# Fitting a nanobody to a helical face of a DUF1657 protein

The helical site on this DUF1657 domain-containing protein from Bacillales mixes nonpolar side chains with amides, hydroxyls and charges. A binder has to cover the greasy patches while finding partners for the polar groups it takes away from water.

Target sequence: MTVANQVKEALGTLISAQASLEQFTQKAQNEKTKQIYSNAAAEIKDIIVHLDNRLTTIEQEEPQYRNLEH

Starting nanobody: QVQLVESGGGLVQAGGSLRLSCTASGYIDDITTMAWYRQAPGKERELVAAINLLGTPNYADSVKGRFTISRDNTKNTVSLQMDSLKPEDTAVYYCNARVISLLLRKRYQFWGQGTQVTVSS

In silico complex, binder last:
Amino acid sequence: MTVANQVKEALGTLISAQASLEQFTQKAQNEKTKQIYSNAAAEIKDIIVHLDNRLTTIEQEEPQYRNLEH
Amino acid sequence: QVQLVESGGGLVQAGGSLRLSCTASGYIDDITTMAWYRQAPGKERELVAAINLLGTPNYADSVKGRFTISRDNTKNTVSLQMDSLKPEDTAVYYCNARVISLLLRKRYQFWGQGTQVTVSS
């Protein structure tokens, strides 16, 4: 498995986690609980943004940099 | 779906400048990274510059110091200021947007149709 594919797999997992936390935020009735979920979702979004930016560089460095997503 | 529309390409003499612009439109989820790629005839497509949602740029070594990428998140627009242009910069320049859908829990990539930049000696 290429490094690019490993990063893509990690991104998929992180995106699902962010989506779940945002859903939990919407359903939570306690304001402290809402804030905890919302803050966690924001932290995951920051990680996703950094990894996605790194993926651009990784794809350019690998031998098959024309690996287009389908 | 996201549509990307490029503008600003053209013919310029070596040492000159051009500014490319790309606007994303359509149903827009979070666009995490906007980028410019280029492809010259007979060559593989290469990254020129990328800029993330936080405004952090990344440049190919061949364009550092000459090109500046910037992004307006309120308009979903990315721009590439190209100064000190060289004949080697001649290529079709493509806008790229990397999008995340939380609803679908998926990543997507979208490409523009490209704009020609020609740098004459």

All structures and binding effects described here are predictions, not measurements. Numbering runs sequentially along each chain, and residues belong to the binder unless labelled as the target's.

At the start, CDR1 forms a salt bridge to target K45 and hydrogen bonds to target D52. CDR2 meets target V49, N53 and T57, while CDR3 reaches from target D52 and E59 across to target I15, A19 and Q23. Each design is built from, and compared with, the best one so far, called the parent.

## L102M/R107K

L102M/R107K is flagged for a predicted loss of affinity. In the parent, L102 rests on target Q18 and A19, and R107 lies against target L11 and I15. The variant cannot be placed reliably, so its contacts offer no explanation. The parent stays.

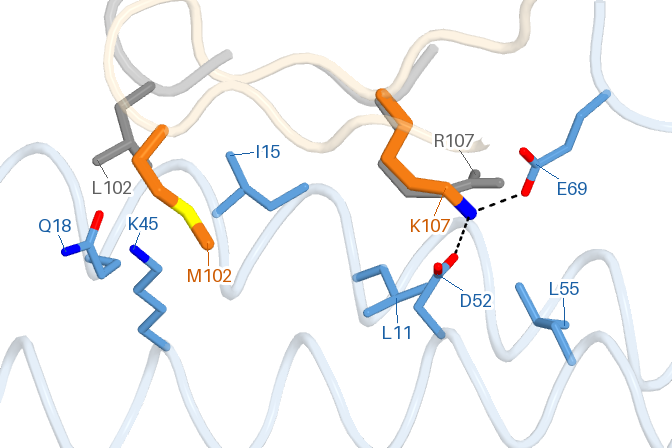
R107K and L102M near target L11, I15, Q18 and D52, with old side chains gray, new ones orange and target residues blue. In every panel, a dashed line is a polar contact in that particular model; a bond that most other predictions lack is treated as absent in the text.

## L53S/R98K/L102A

Predicted affinity decreases with L53S/R98K/L102A. The parent's L53 covers target V49, and R98 forms salt bridges with target D52 and E59. Shrinking two contacting leucines plausibly costs nonpolar packing, though there is no dependable structure to check. None of the changes is kept.

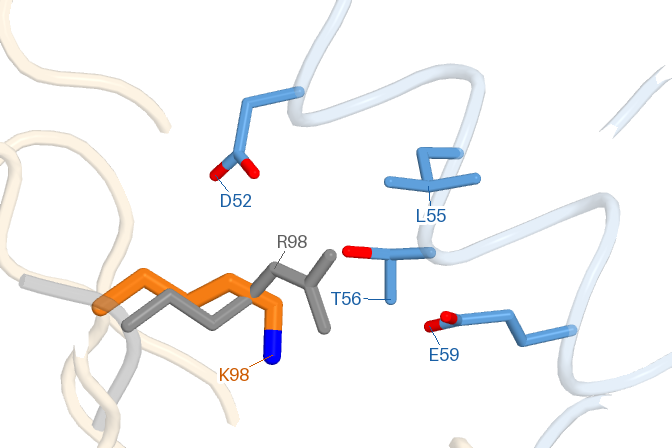
R98K beside target D52, L55, T56 and E59.

## N58T/Q109E

In silico, N58T/Q109E is on par with the parent, which is retained. T58 gives up the hydrogen bond from N58 to target T57, and position 109, formerly grazing target E69, now puts a negative charge near target E59. D30 also loses its salt bridge, but R107 gains one with target D52, perhaps compensating.

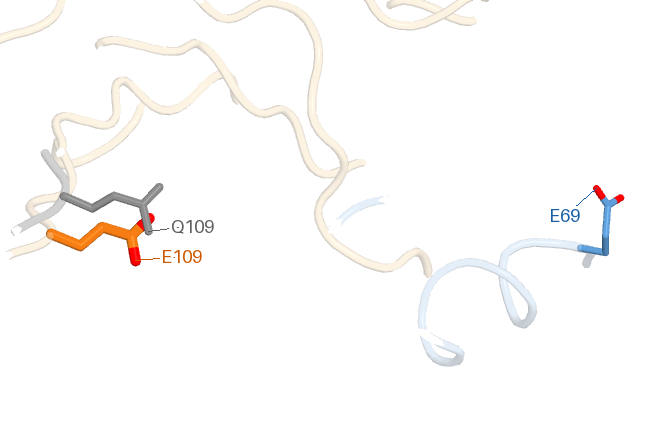
Q109E with target E69.

## T33I/Y108L

T33I/Y108L shows essentially unchanged binding in the model and is not carried forward. Position 33 exchanges a hydrogen bond to target D52 for packing against target D52 and N53, while position 108 makes no lasting contact either way. Elsewhere, I100 reaches target I48 as other contacts lapse, so gains and losses may cancel.

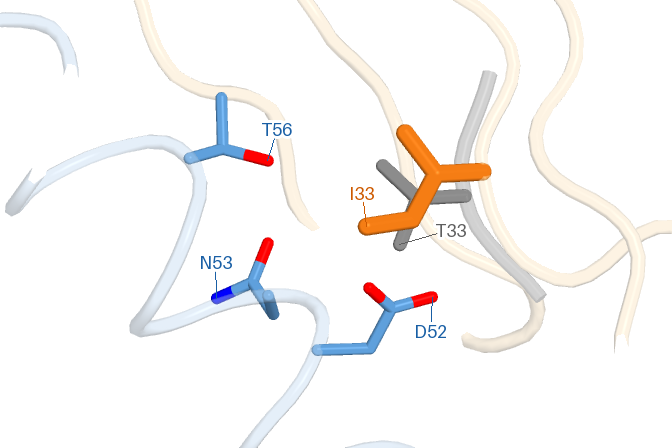
T33I beside target D52, N53 and T56.

## L53V/R98P/L102F

L53V/R98P/L102F is expected to engage the target less strongly than the parent and is dropped. No trustworthy complex emerges. Proline cannot reproduce the salt bridges of R98 and may distort CDR3, while valine and phenylalanine may fit poorly where the leucines meet target V49, Q18 and A19.

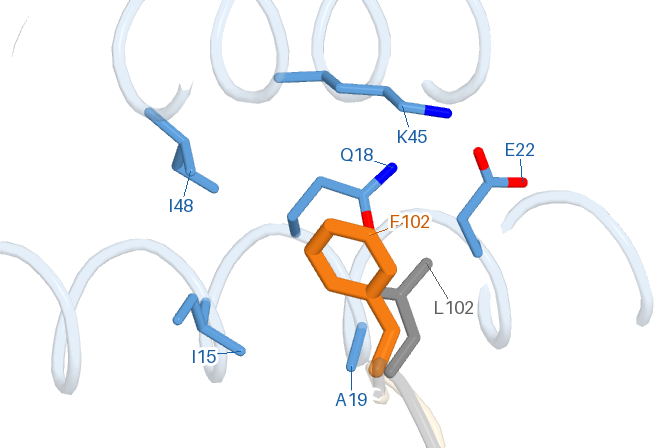
L102F among target I15, Q18, A19 and E22.

## N52D/Y108F

With N52D/Y108F, the predicted grip is tighter, and this design becomes the parent. Binder N52 lies against target V49 and N53, whereas the aspartate keeps only the former contact. F108 has no steady partner, and R107 approaches the like-charged target K8. New packing of I100 on target I48 may help, but the contacts do not clearly explain the gain.

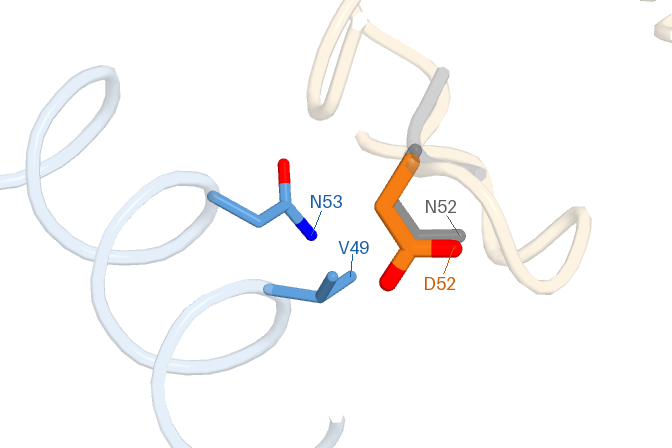
Binder N52D beside target V49 and N53.

## T32H/S101W

The prediction flags T32H/S101W for lower affinity, so the parent stands. T32 touches target V49 and hydrogen-bonds to target D52, while S101 only brushes target I15. Two larger rings might crowd these positions, although the variant's placement is too uncertain to tell.

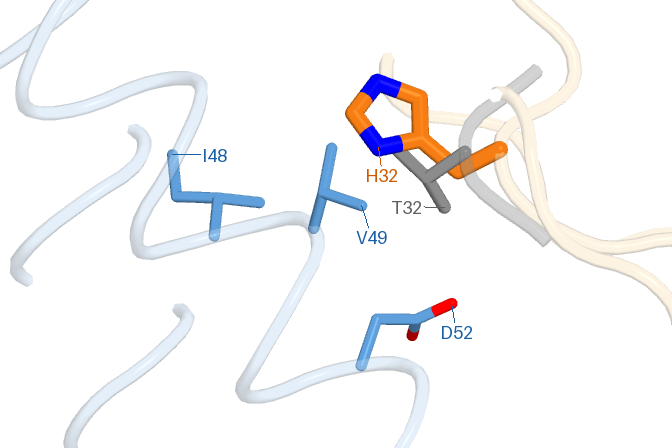
T32H near target I48, V49 and D52.

## T33I/N58Q

Computed affinity increases with T33I/N58Q, and both changes are carried forward. I33 again trades a hydrogen bond for packing on target D52 and N53. Q58 loses the bond to target T57 and only skims the surface, while binder D52 gains a hydrogen bond to target N53. Since T33I also appears in a neutral design, the benefit may depend on N58Q or on the altered background.

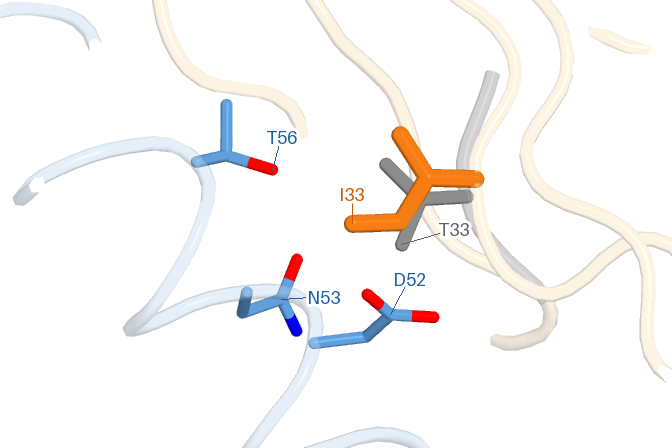
T33I with target D52, N53 and T56.

## T32N/L102Q

In silico, the affinity of T32N/L102Q falls far below that of the parent, which remains in place. The changes replace the threonine that meets target V49 and D52 and the leucine that covers target Q18 and A19. A polar amide may be a poor substitute for that leucine, but no reliable binding geometry is available.

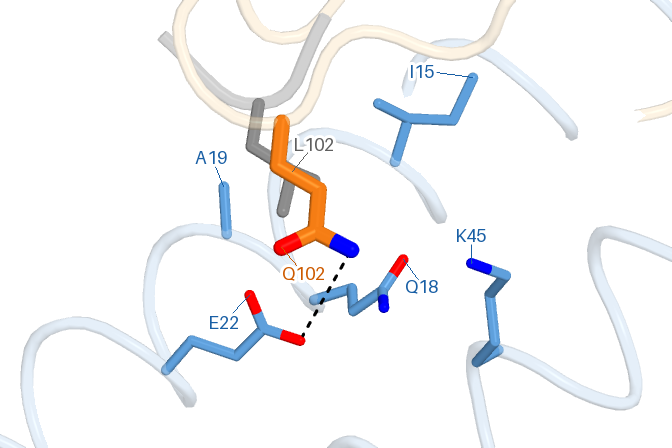
L102Q near target I15, Q18, A19 and E22.

## D52N/Q58T

D52N/Q58T shows greatly reduced binding in the model and is discarded. Binder N52 keeps target V49 but loses both packing and a hydrogen bond to target N53, and T58 lacks even the light contacts of Q58. R107 also loses its salt bridge to target D52. Threonine at 58 is tolerated in N58T/Q109E, which points tentatively to the loss of the aspartate, though glutamine may have value of its own.

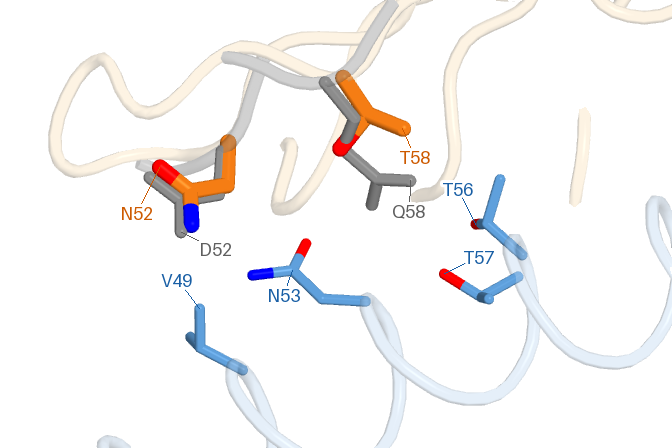
Binder D52N and Q58T beside target V49, N53, T56 and T57.

## L102Q/F108L

L102Q/F108L is predicted to engage the target far less strongly, leaving the parent unchanged. The variant has no convincing placement. In the parent, F108 makes no steady contact, whereas L102 sits on target Q18 and A19. With both L102Q designs faring so poorly, that change is the likelier cause.

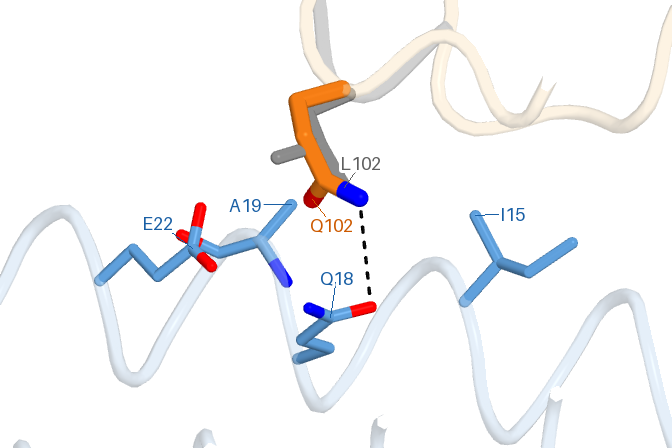
L102Q with target I15, Q18, A19 and E22.

## L54N/R98K

The modelled grip of L54N/R98K is tighter than before, making it the new parent. N54 grazes target V49, where L54 has no stable contact. K98 gives up the arginine's salt bridge to target E59 and only brushes the surface, while R107 shifts its packing from target L11 and I15 to target D52. The gain has no obvious source in these contacts, but the lost bridge appears dispensable.

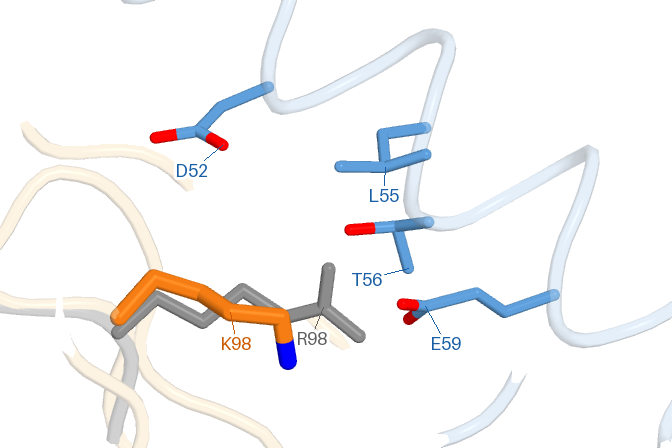
R98K near target D52, L55, T56 and E59.

## T32A/L102V

T32A/L102V draws a flag for predicted affinity loss and is set aside. V102 still covers target Q18 and A19, as leucine does. A32, lacking a hydroxyl, loses the hydrogen bond to target D52 and scarcely reaches it. That is the more visible cost, although the shorter valine may contribute.

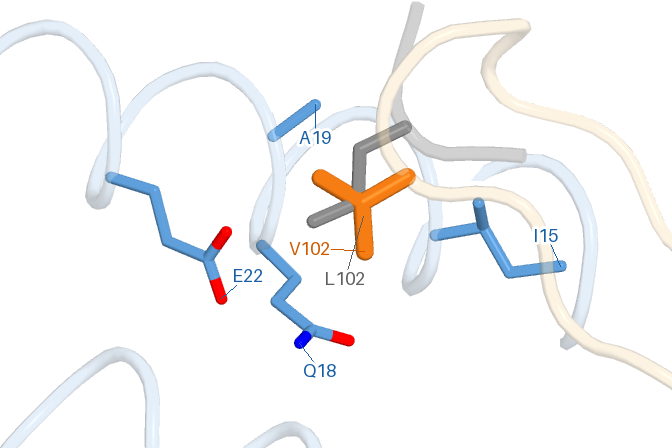
L102V beside target I15, Q18, A19 and E22.

## D52E/Q58N/R105K

Predicted affinity decreases sharply with D52E/Q58N/R105K, so the parent is kept. R105 hydrogen-bonds to target S16, S20 and Q23, a network that lysine's single amino group would struggle to match. Lengthening binder D52 could also upset its bond to target N53, while Q58 has only light contacts to lose. Without a reliable complex, these remain inferences.

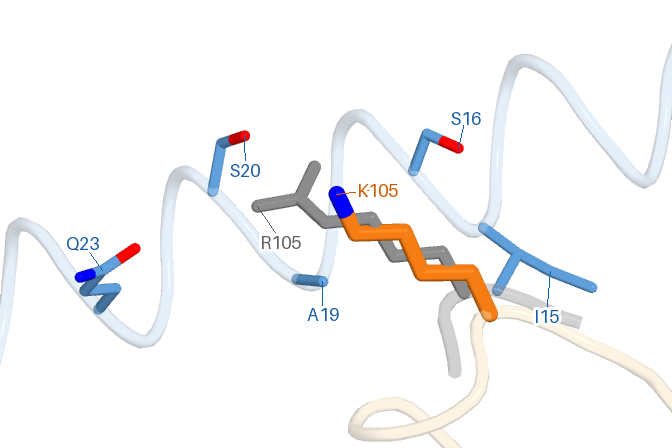
R105K among target S16, A19, S20 and Q23.

## T32Y/I33H

In silico, affinity declines with T32Y/I33H, and neither change is adopted. Y32 preserves the hydrogen bond and packing at target D52, but H33 only skims target D52 and N53, where isoleucine packs. D30 also loses its salt bridge. These losses seem to outweigh new bonds from K98 to target D52 and T56.

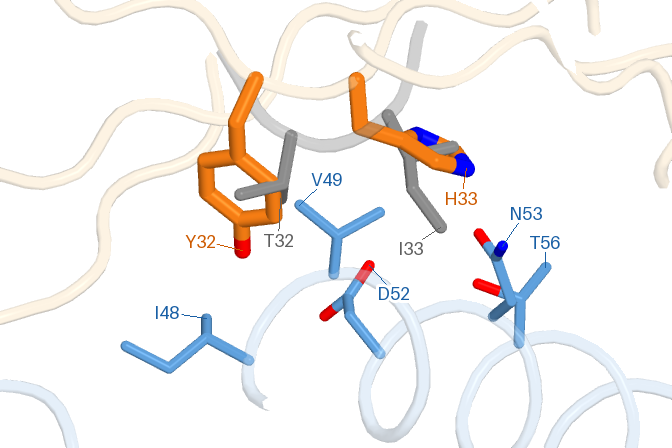
T32Y and I33H near target V49, D52, N53 and T56.

## D30Y/K98N/K106L

D30Y/K98N/K106L shows greatly improved predicted binding and replaces the parent. Y30 exchanges the salt bridge with target K45 for packing on target K45 and Q18, plus a hydrogen bond to the latter. N98 packs against and hydrogen-bonds to target D52, which K98 only brushes. Position 106 stays in marginal contact with target I15. Y30 and N98 are thus the likelier contributors, though neither is tested alone.

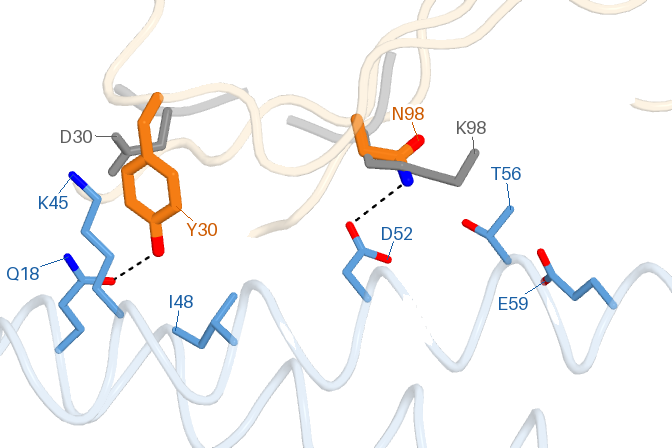
D30Y and K98N with target Q18, K45, D52 and E59.

## What this target wants

The best design overall carries D30Y/T33I/N52D/L54N/N58Q/R98N/K106L/Y108F. It has a confidently modelled interface and is predicted to bind far better than the starting nanobody.

Its sequence: QVQLVESGGGLVQAGGSLRLSCTASGYIDYITIMAWYRQAPGKERELVAAIDLNGTPQYADSVKGRFTISRDNTKNTVSLQMDSLKPEDTAVYYCNANVISLLLRLRFQFWGQGTQVTVSS

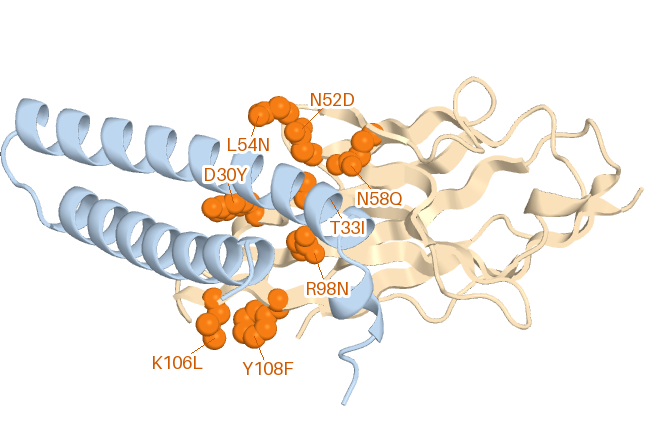
The whole final complex, with the target pale blue, the binder pale orange and side chains that differ from the start as orange spheres.

Because changes always come in groups, preferences at single positions are inferred. The predictions favor surrounding target D52 with a small hydroxyl at T32, an aliphatic side chain at I33, a neutral amide at N98 and a positive charge at R107. They also favor an aromatic ring that can hydrogen-bond at Y30, against target Q18 and K45.

In CDR2, the favored arrangement places binder D52 and L53 over target V49, with Q58 hydrogen-bonding to target N53 and T57. In CDR3, it keeps nonpolar I100 on target I15, L102 on target Q18 and A19, and the guanidinium-bearing R105 beside target S16, S20 and Q23.

The predictions disfavor every design that replaces T32 or L102, especially those with glutamine at 102, as well as those that give up binder D52, I33 or R105. They give little reason to preserve salt bridges for their own sake: at positions 30 and 98, the best design uses neutral side chains that both pack and hydrogen-bond.